The target is regulatory protein RecX from Actinomycetes, possibly a single domain of it.

Target sequence: MDQSPPAELVRHVAASTGLGVETATRVIADVLAFFGETTEDVVRRRHRELKNRGYRNAQIWALLTEELACRPVAAGPLSERQLRRIVYG

Starting minibinder: MSEIEKKILSLLDEFIATDDEERKKAIVSELKSILSSEEGKFAFVTAIVKIIALGGSSLEDLGEYMAEIGLVSEEKAKMFKEYLRARQ

Predicted complex (target, then binder):
């Protein structure tokens, strides 16, 4: 189902914006593509960004756990051990 | 427009407008709280789609703000800005 937006989302957007279904589908797909990073890519990117901003690893693991739960397409929860493995191996 | 959608739009507008770093952190925390539920995720995507569909020059830098809070990469933020400009 990675090639089209969920039908419920399309119906909601079309009803609340007045867009035609085809237009709503296209715009939703574009929006979802902006959030389309894989979980591992997000973890690696955010760890790097937060490290560059001066956060220590202990702070970063807590922030990443929260951030992964708050994505528009959320991954299941990951433990600190799993996050450390993605970043360091 | 749902009350959650209105809240999301209000928080984004305030994030753009404020220079207070503590207020920015509070806004991010509120957005994360909203995004932690399925209803909030649904409303967030809807709000972004409405910004795109209905226009608004004050939100042209929205992608950059989403990158600042970590939702998208800086590369995606640039693509988002160009996307918004092309639709005008």
């Amino acid at each position: 189902m990675d090639q089209s937006p969920p039908a419920e989302l399309v119906r909601h957007v079309a009803a609340s914006t007045g867009l035609g279904v085809e237009t709503a589908t296209r715009v939703i797909a574009d929006v979802l593509a902006f959030f389309g990073e894989t979980t591992e890519d997000v973890v690696r990117r955010r760890h790097r960004e937060l490290k560059n901003r001066g956060y220590r690893n202990a702070q970063i693991w807590a922030l990443l756990t929260e951030e992964l739960a708050c994505r528009p397409v959320a991954a299941g929860p990951l433990s600190e051990r799993q996050l450390r493995r993605i970043v360091y191996g | 427009m749902s009350e959650i959608e209105k809240k999301i739009l209000s928080l984004l507008d305030e994030f753009i407008a404020t220079d207070d770093e503590e207020r920015k952190k509070a806004i991010v925390s509120e957005l994360k709280s909203i995004l932690s539920s399925e209803e909030g995720k649904f409303a967030f995507v809807t709000a972004i789609v409405k910004i795109i569909a209905l226009g608004g020059s004050s939100l042209e830098d929205l992608g950059e703000y989403m990158a600042e809070i970590g939702l998208v990469s800086e590369e995606k933020a640039k693509m988002f800005k160009e996307y918004l400009r092309a639709r005008q």

All structures and binding effects here are computer predictions, not measurements.

What happens when the binder takes L71Y and K76I together?

Result: The pair is predicted to impair binding severely. In the incumbent, the best design so far, loop residue Leu71 hydrogen-bonds through its backbone to the target's Arg71, and Lys76 in helix 5 bonds to the backbone of target Ala33. Tyrosine adds bulk and isoleucine lacks lysine's amino group, but the variant has no reliable pose to show which matters.

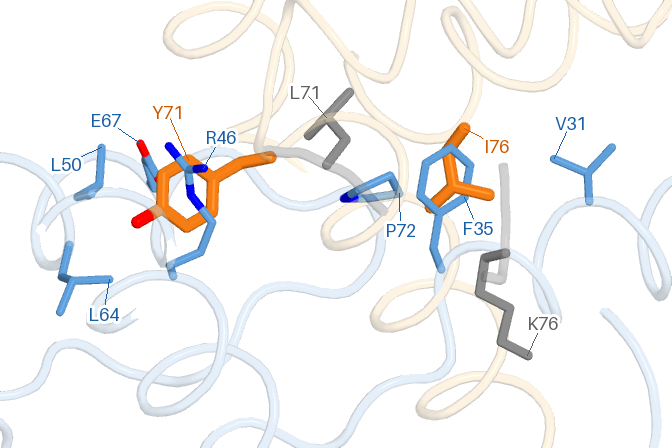
L71Y and K76I overlaid on the earlier pose near target Phe35, Glu67 and Pro72, with old side chains gray, new ones orange and target residues blue. Each close-up shows one of several predicted models, with close polar atoms joined by dashes; some don't hold up in repeat predictions, and the text doesn't count them.

How does E5K, in helix 1, fare?

Result: It is inferior by the score. The binder's Glu5 hydrogen-bonds to target His12, and with lysine the complex cannot be modelled with confidence. A negative charge may suit this histidine better than a positive one.

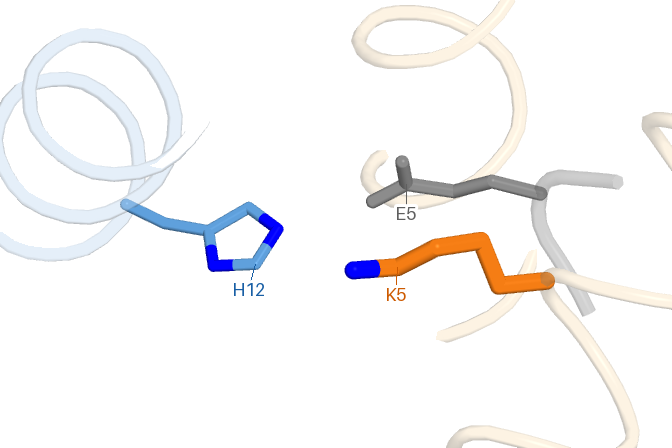
E5K overlaid on the earlier pose beside target His12.

What about A53V with F80H?

Result: This variant is computed to be highly unfavorable, and its placement is uncertain. The binder's Ala53 in helix 3 rests against target Leu19, while Phe80 in helix 5 lies on target Phe34. Valine could crowd the first spot, or the more polar histidine could weaken the second.

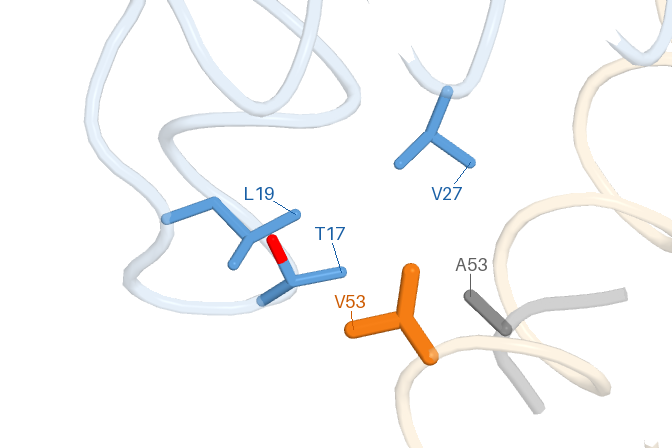
A53V with target Thr17, Leu19 and Val27.

Next come E68R, G70L and S73H, in helix 4 and the following loop. What is their effect?

Result: They are predicted to be very damaging, leaving no dependable pose. In the incumbent, Glu68 grazes target Arg53, Gly70 makes a backbone hydrogen bond to target Arg45, and Ser73 sits against that same arginine. Added positive charge or lost glycine flexibility could each be costly here.

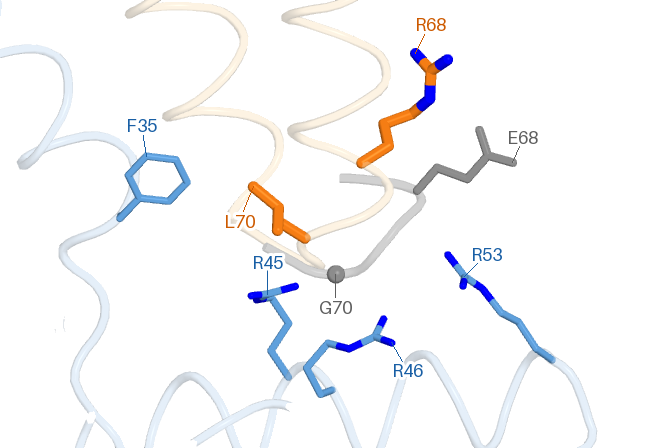
G70L and E68R overlaid on the earlier pose near target Arg45, Arg46 and Arg53.

What does T46A do in helix 3?

Result: It is predicted to improve binding and joins the incumbent. The binder's Thr46 pressed against target His12, whereas alanine only brushes Leu9, His12 and Val13. Binder Lys50 gains a hydrogen bond to His12, although Lys76 loses its bond to target Ala33. The smaller side chain plausibly gives the histidine room to meet a better partner.

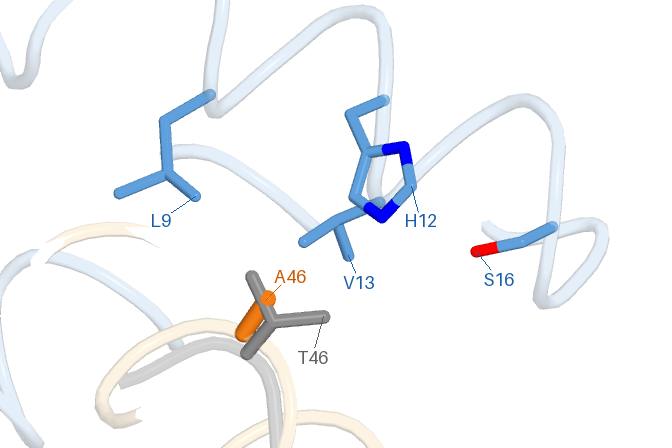
T46A with target Leu9, His12, Val13 and Ser16.

How do L35I and V49Y compare with the new incumbent?

Result: They are far inferior by the score, with no trustworthy pose. The binder's Leu35 in helix 2 contacts target Cys70 and Pro72, and Val49 in helix 3 nestles among target Val13, Val27, Ile28 and Val31. That nonpolar pocket may be too tight for tyrosine, though L35I could also contribute.

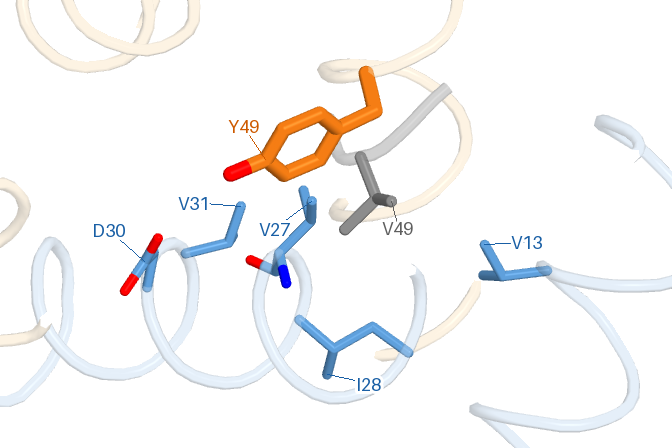
V49Y overlaid on the earlier pose among target Val13, Val27, Ile28 and Val31.

And F42R, K76E and F80W in combination?

Result: The set is computed to be strongly unfavorable. The binder's Phe42 in helix 3 covers target Glu8, Leu9 and His12, Lys76 skims target Ala33 and Phe34, and Phe80 leans on Phe34. The variant swaps a ring for a charge, reverses another charge and enlarges a ring, and its pose is too uncertain to separate these effects.

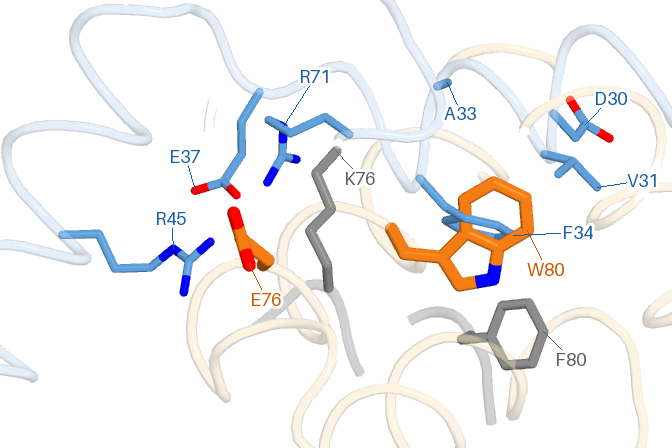
F80W and K76E overlaid on the earlier pose near target Ala33, Phe34 and Glu37.

Where do K32Q in helix 2 and V72M in the loop lead?

Result: The pair is predicted to be advantageous, and both substitutions are carried forward. The binder's Gln32 touches target Cys70 just as lysine did. Val72 contacted target Phe35, while Met72 reaches both Phe34 and Phe35, though the backbone bond to target Arg45 is absent from this model. Binder Ile48 also gains contact with Phe35. Flexible methionine seems well suited to these rings, but neither substitution was tested alone.

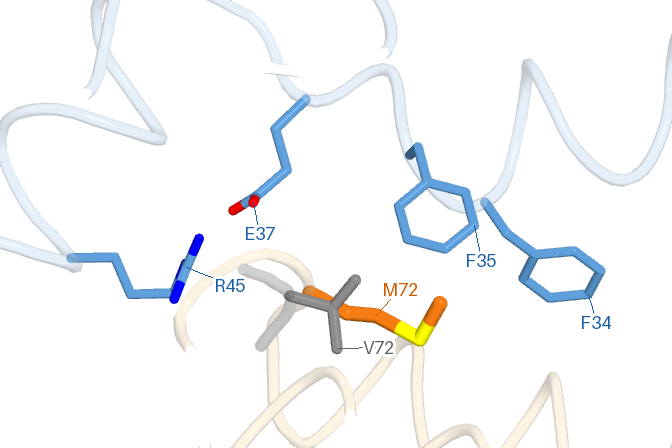
V72M with target Phe34, Phe35, Glu37 and Arg45.

What follows from S36E, E38D and I69Q?

Result: A large loss in binding is predicted. The binder's Ser36 in helix 2 lightly touched target Ala69 and Cys70, Ile69 in helix 4 grazed target Arg46, and Glu38 in helix 3 had no lasting contact. None of the replacements holds on to the target.

Elsewhere, binder Phe80 gains target Phe35, but Ile48 loses it, Phe42 leaves target His12, and Lys41 loses its bond to the backbone of target Arg71. Peripheral changes may therefore shift how the binder sits.

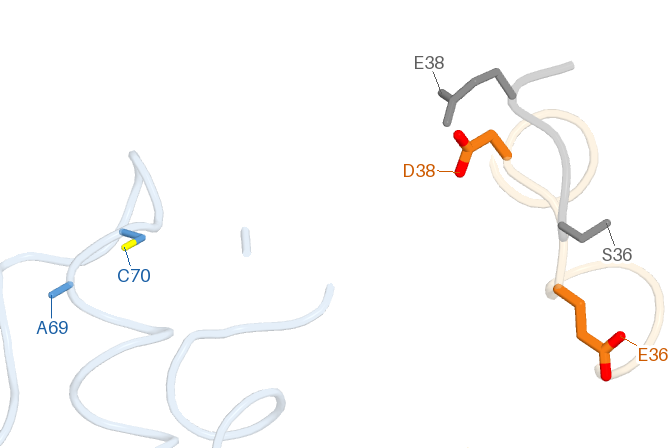
S36E and E38D with target Ala69 and Cys70.

How does E5K behave in the current incumbent?

Result: It is predicted to impair binding sharply. The binder's Lys5 still hydrogen-bonds to target His12, but Lys50 loses its bonds to target His12 and Ser16. Two lysines may compete around the histidine, where glutamate and lysine could coexist.

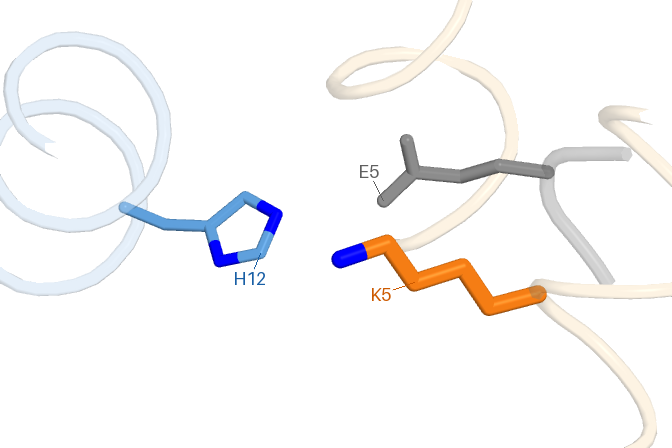
E5K beside target His12.

What comes of E5L, F42R and A86K?

Result: The variant is inferior by the score. Binder Arg42 forms a salt bridge with target Glu8 and keeps phenylalanine's contacts with Leu9 and His12. However, Leu5 cannot make glutamate's hydrogen bond to His12 and merely brushes target Ser16. Position 86, in helix 5, makes no lasting contact either way.

Binder Gly70 gains a backbone bond to target Arg71, and Val45 moves from target Leu32 to Ile28, while Val49 loses target Val31 and Lys50 its bond to His12. The new salt bridge apparently cannot offset the losses.

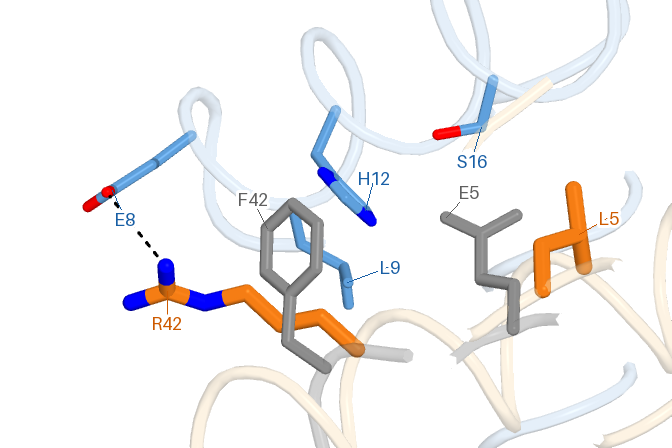
F42R and E5L with target Glu8, Leu9, His12 and Ser16.

What is the effect of F44S, in helix 3?

Result: It is predicted to be severely damaging on its own, and no convincing pose emerges. The binder's Phe44 lies against target Phe35 and Pro72. Small, polar serine probably leaves that nonpolar surface uncovered, and may loosen the binder's own core.

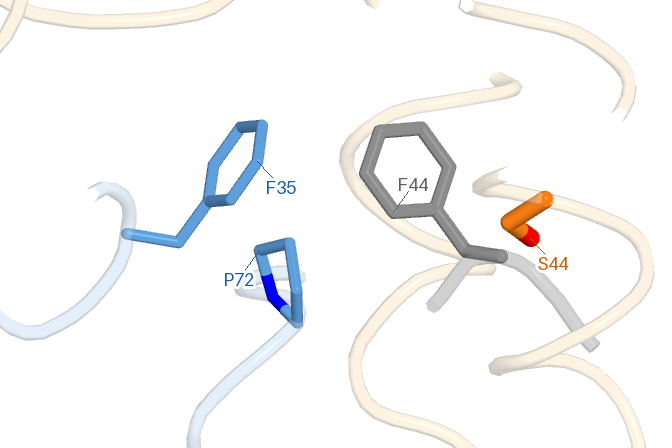
F44S overlaid on the earlier pose beside target Phe35 and Pro72.

How does the loop respond to G70I, L71F and S73D?

Result: The combination is computed to be very unfavorable, with an unreliable pose. In the incumbent, the backbones of Gly70 and Leu71 bond to target Arg45 and Arg71 respectively, Leu71 also touches target Phe35, and Ser73 grazes target Glu37 and Arg45. Bulkier residues might distort the loop, or aspartate might repel Glu37.

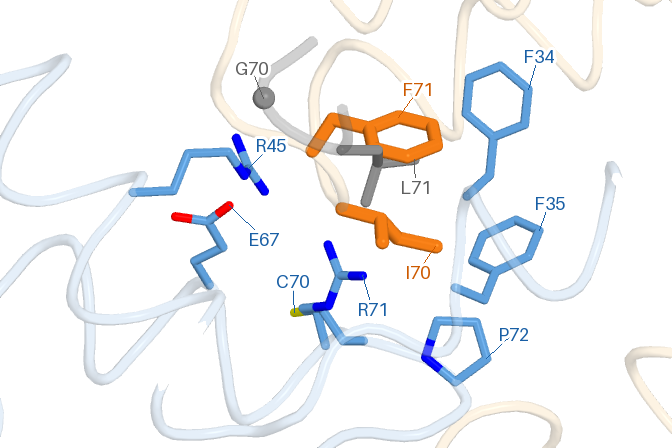
L71F and G70I near target Phe35, Arg45, Arg71 and Pro72.

What about S36A, Y65F and R87Q?

Result: Together they are superior by the score, and all enter the incumbent. The binder's Ala36 skims target Ala69 and Cys70 as serine did. Position 65 in helix 4 stays off the interface, and Gln87 in helix 5 gives up arginine's faint contact with target Val27.

Binder Leu54 now meets target Thr17, and Leu71 settles against target Arg71 and Pro72, while Ile48 loses target Phe35. The substituted residues' own contacts do not explain the gain, which may be indirect.

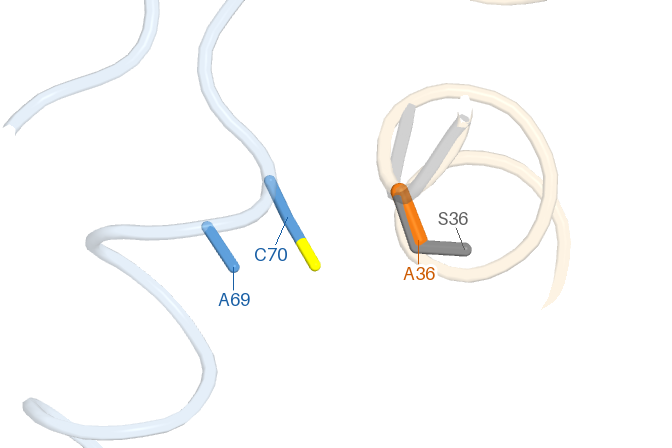
S36A with target Ala69 and Cys70.

How does A53P fare in helix 3?

Result: It is predicted to impair binding greatly, and the binder's position becomes uncertain. Its Ala53 fits against target Thr17 and Leu19. Proline lacks the backbone hydrogen a helix needs and has a bulkier ring, so it probably disturbs this close fit.

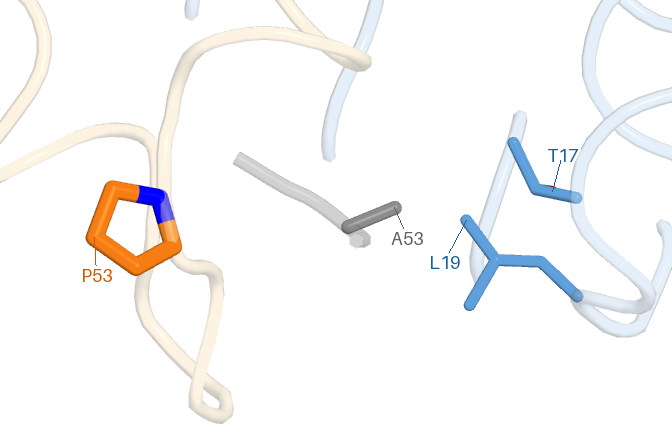
A53P overlaid on the earlier pose beside target Thr17 and Leu19.

What does M72Y do in the loop?

Result: By the score, it falls far below the incumbent. There, Met72 lies across target Phe34 and Phe35, with its backbone again bonded to target Arg45. Tyrosine yields no credible pose. Since valine and methionine both fit, the site may accept aliphatic chains more readily than a rigid ring with a polar tip.

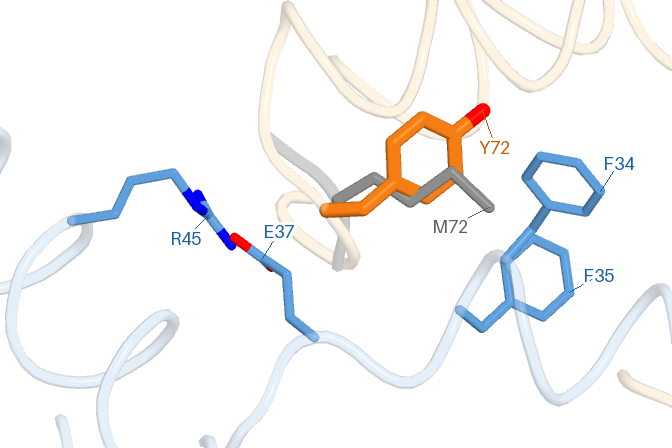
M72Y with target Phe34, Phe35, Glu37 and Arg45.

What happens with A36E and Y83E?

Result: The pair is predicted to be highly damaging, with no settled pose. The binder's Tyr83 in helix 5 hydrogen-bonds to target Asp30 and rests on Asp30 and Phe34, so glutamate removes a ring and may repel the aspartate. Ala36 only brushes target Ala69 and Cys70, but glutamate there also featured in an earlier poor variant and could share the blame.

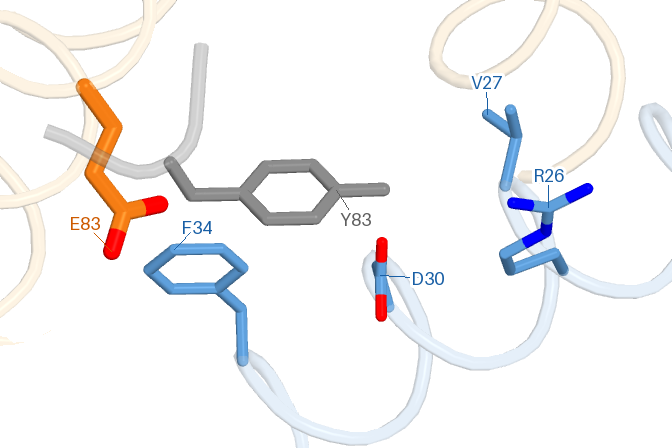
Y83E with target Arg26, Val27, Asp30 and Phe34.

How do E5D, K41N and K76S compare?

Result: They are computed to be strongly unfavorable, and the pose is again doubtful. In the incumbent, Glu5 bonds to target His12, and Lys76 lies on target Phe34. Lys41 in helix 3 bonds to the backbones of target Ala69 and Arg71 while resting on Pro72. Every replacement is shorter, so lost reach is a plausible cause.

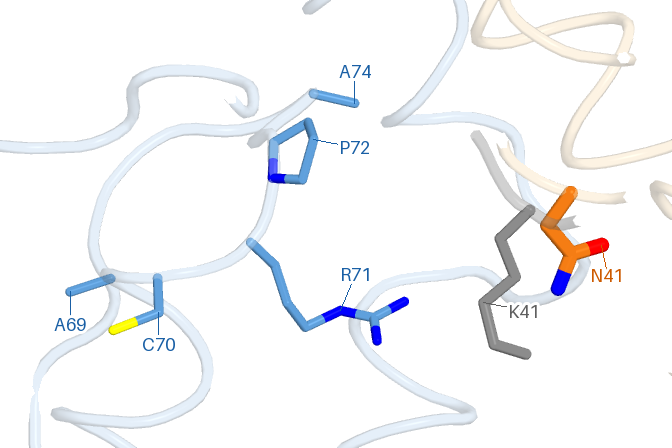
K41N with target Ala69, Cys70, Arg71 and Pro72.

The best design overall carries K32Q, S36A, T46A, Y65F, V72M and R87Q. It is predicted to bind far better than the starting design, with a confidently modelled interface.

Final sequence: MSEIEKKILSLLDEFIATDDEERKKAIVSELQSILASEEGKFAFVAAIVKIIALGGSSLEDLGEFMAEIGLMSEEKAKMFKEYLRAQQ

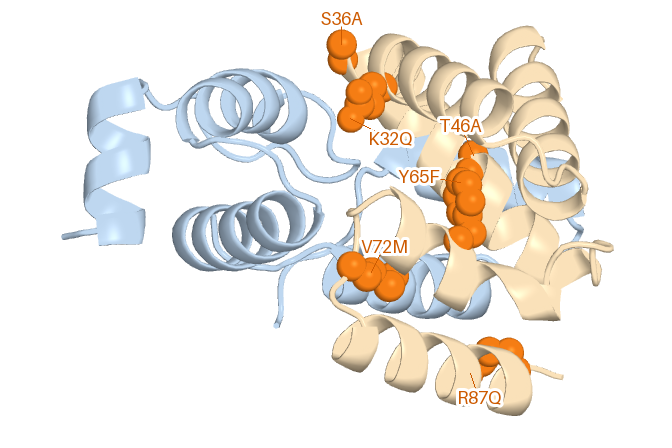
The final complex, with the target pale blue, the binder pale orange and side chains that differ from the start as orange spheres.

For this target, the predictions favor a closely fitted nonpolar face on binder helix 3. Phe42 and Val45 cover target Leu9, Val49 fills the pocket around target Val13 and Val31, and Ile52, Ala53 and Leu54 line the patch formed by target Thr17, Leu19 and Val27. Around target His12, they favor a small binder residue at 46, with Glu5 and Lys50 as hydrogen-bond partners.

Target Phe34 and Phe35 appear to suit the binder's flexible, nonpolar Met66, Leu71 and Met72 and its aromatic Phe80 and Tyr83, the last also bonding to target Asp30. Target Pro72 is covered by binder Leu35, Phe44 and the long Lys41, which reaches the nearby target backbone. The loop at binder positions 70 to 72 adds backbone bonds to target Arg45 and Arg71.

The clearest things to avoid, each computed to be unfavorable alone, are lysine at binder position 5, serine at 44, proline at 53 and tyrosine at 72. Bulk at 49, 70 or 71 and glutamate at 36 or 83 also look risky, though these were tried only in combinations.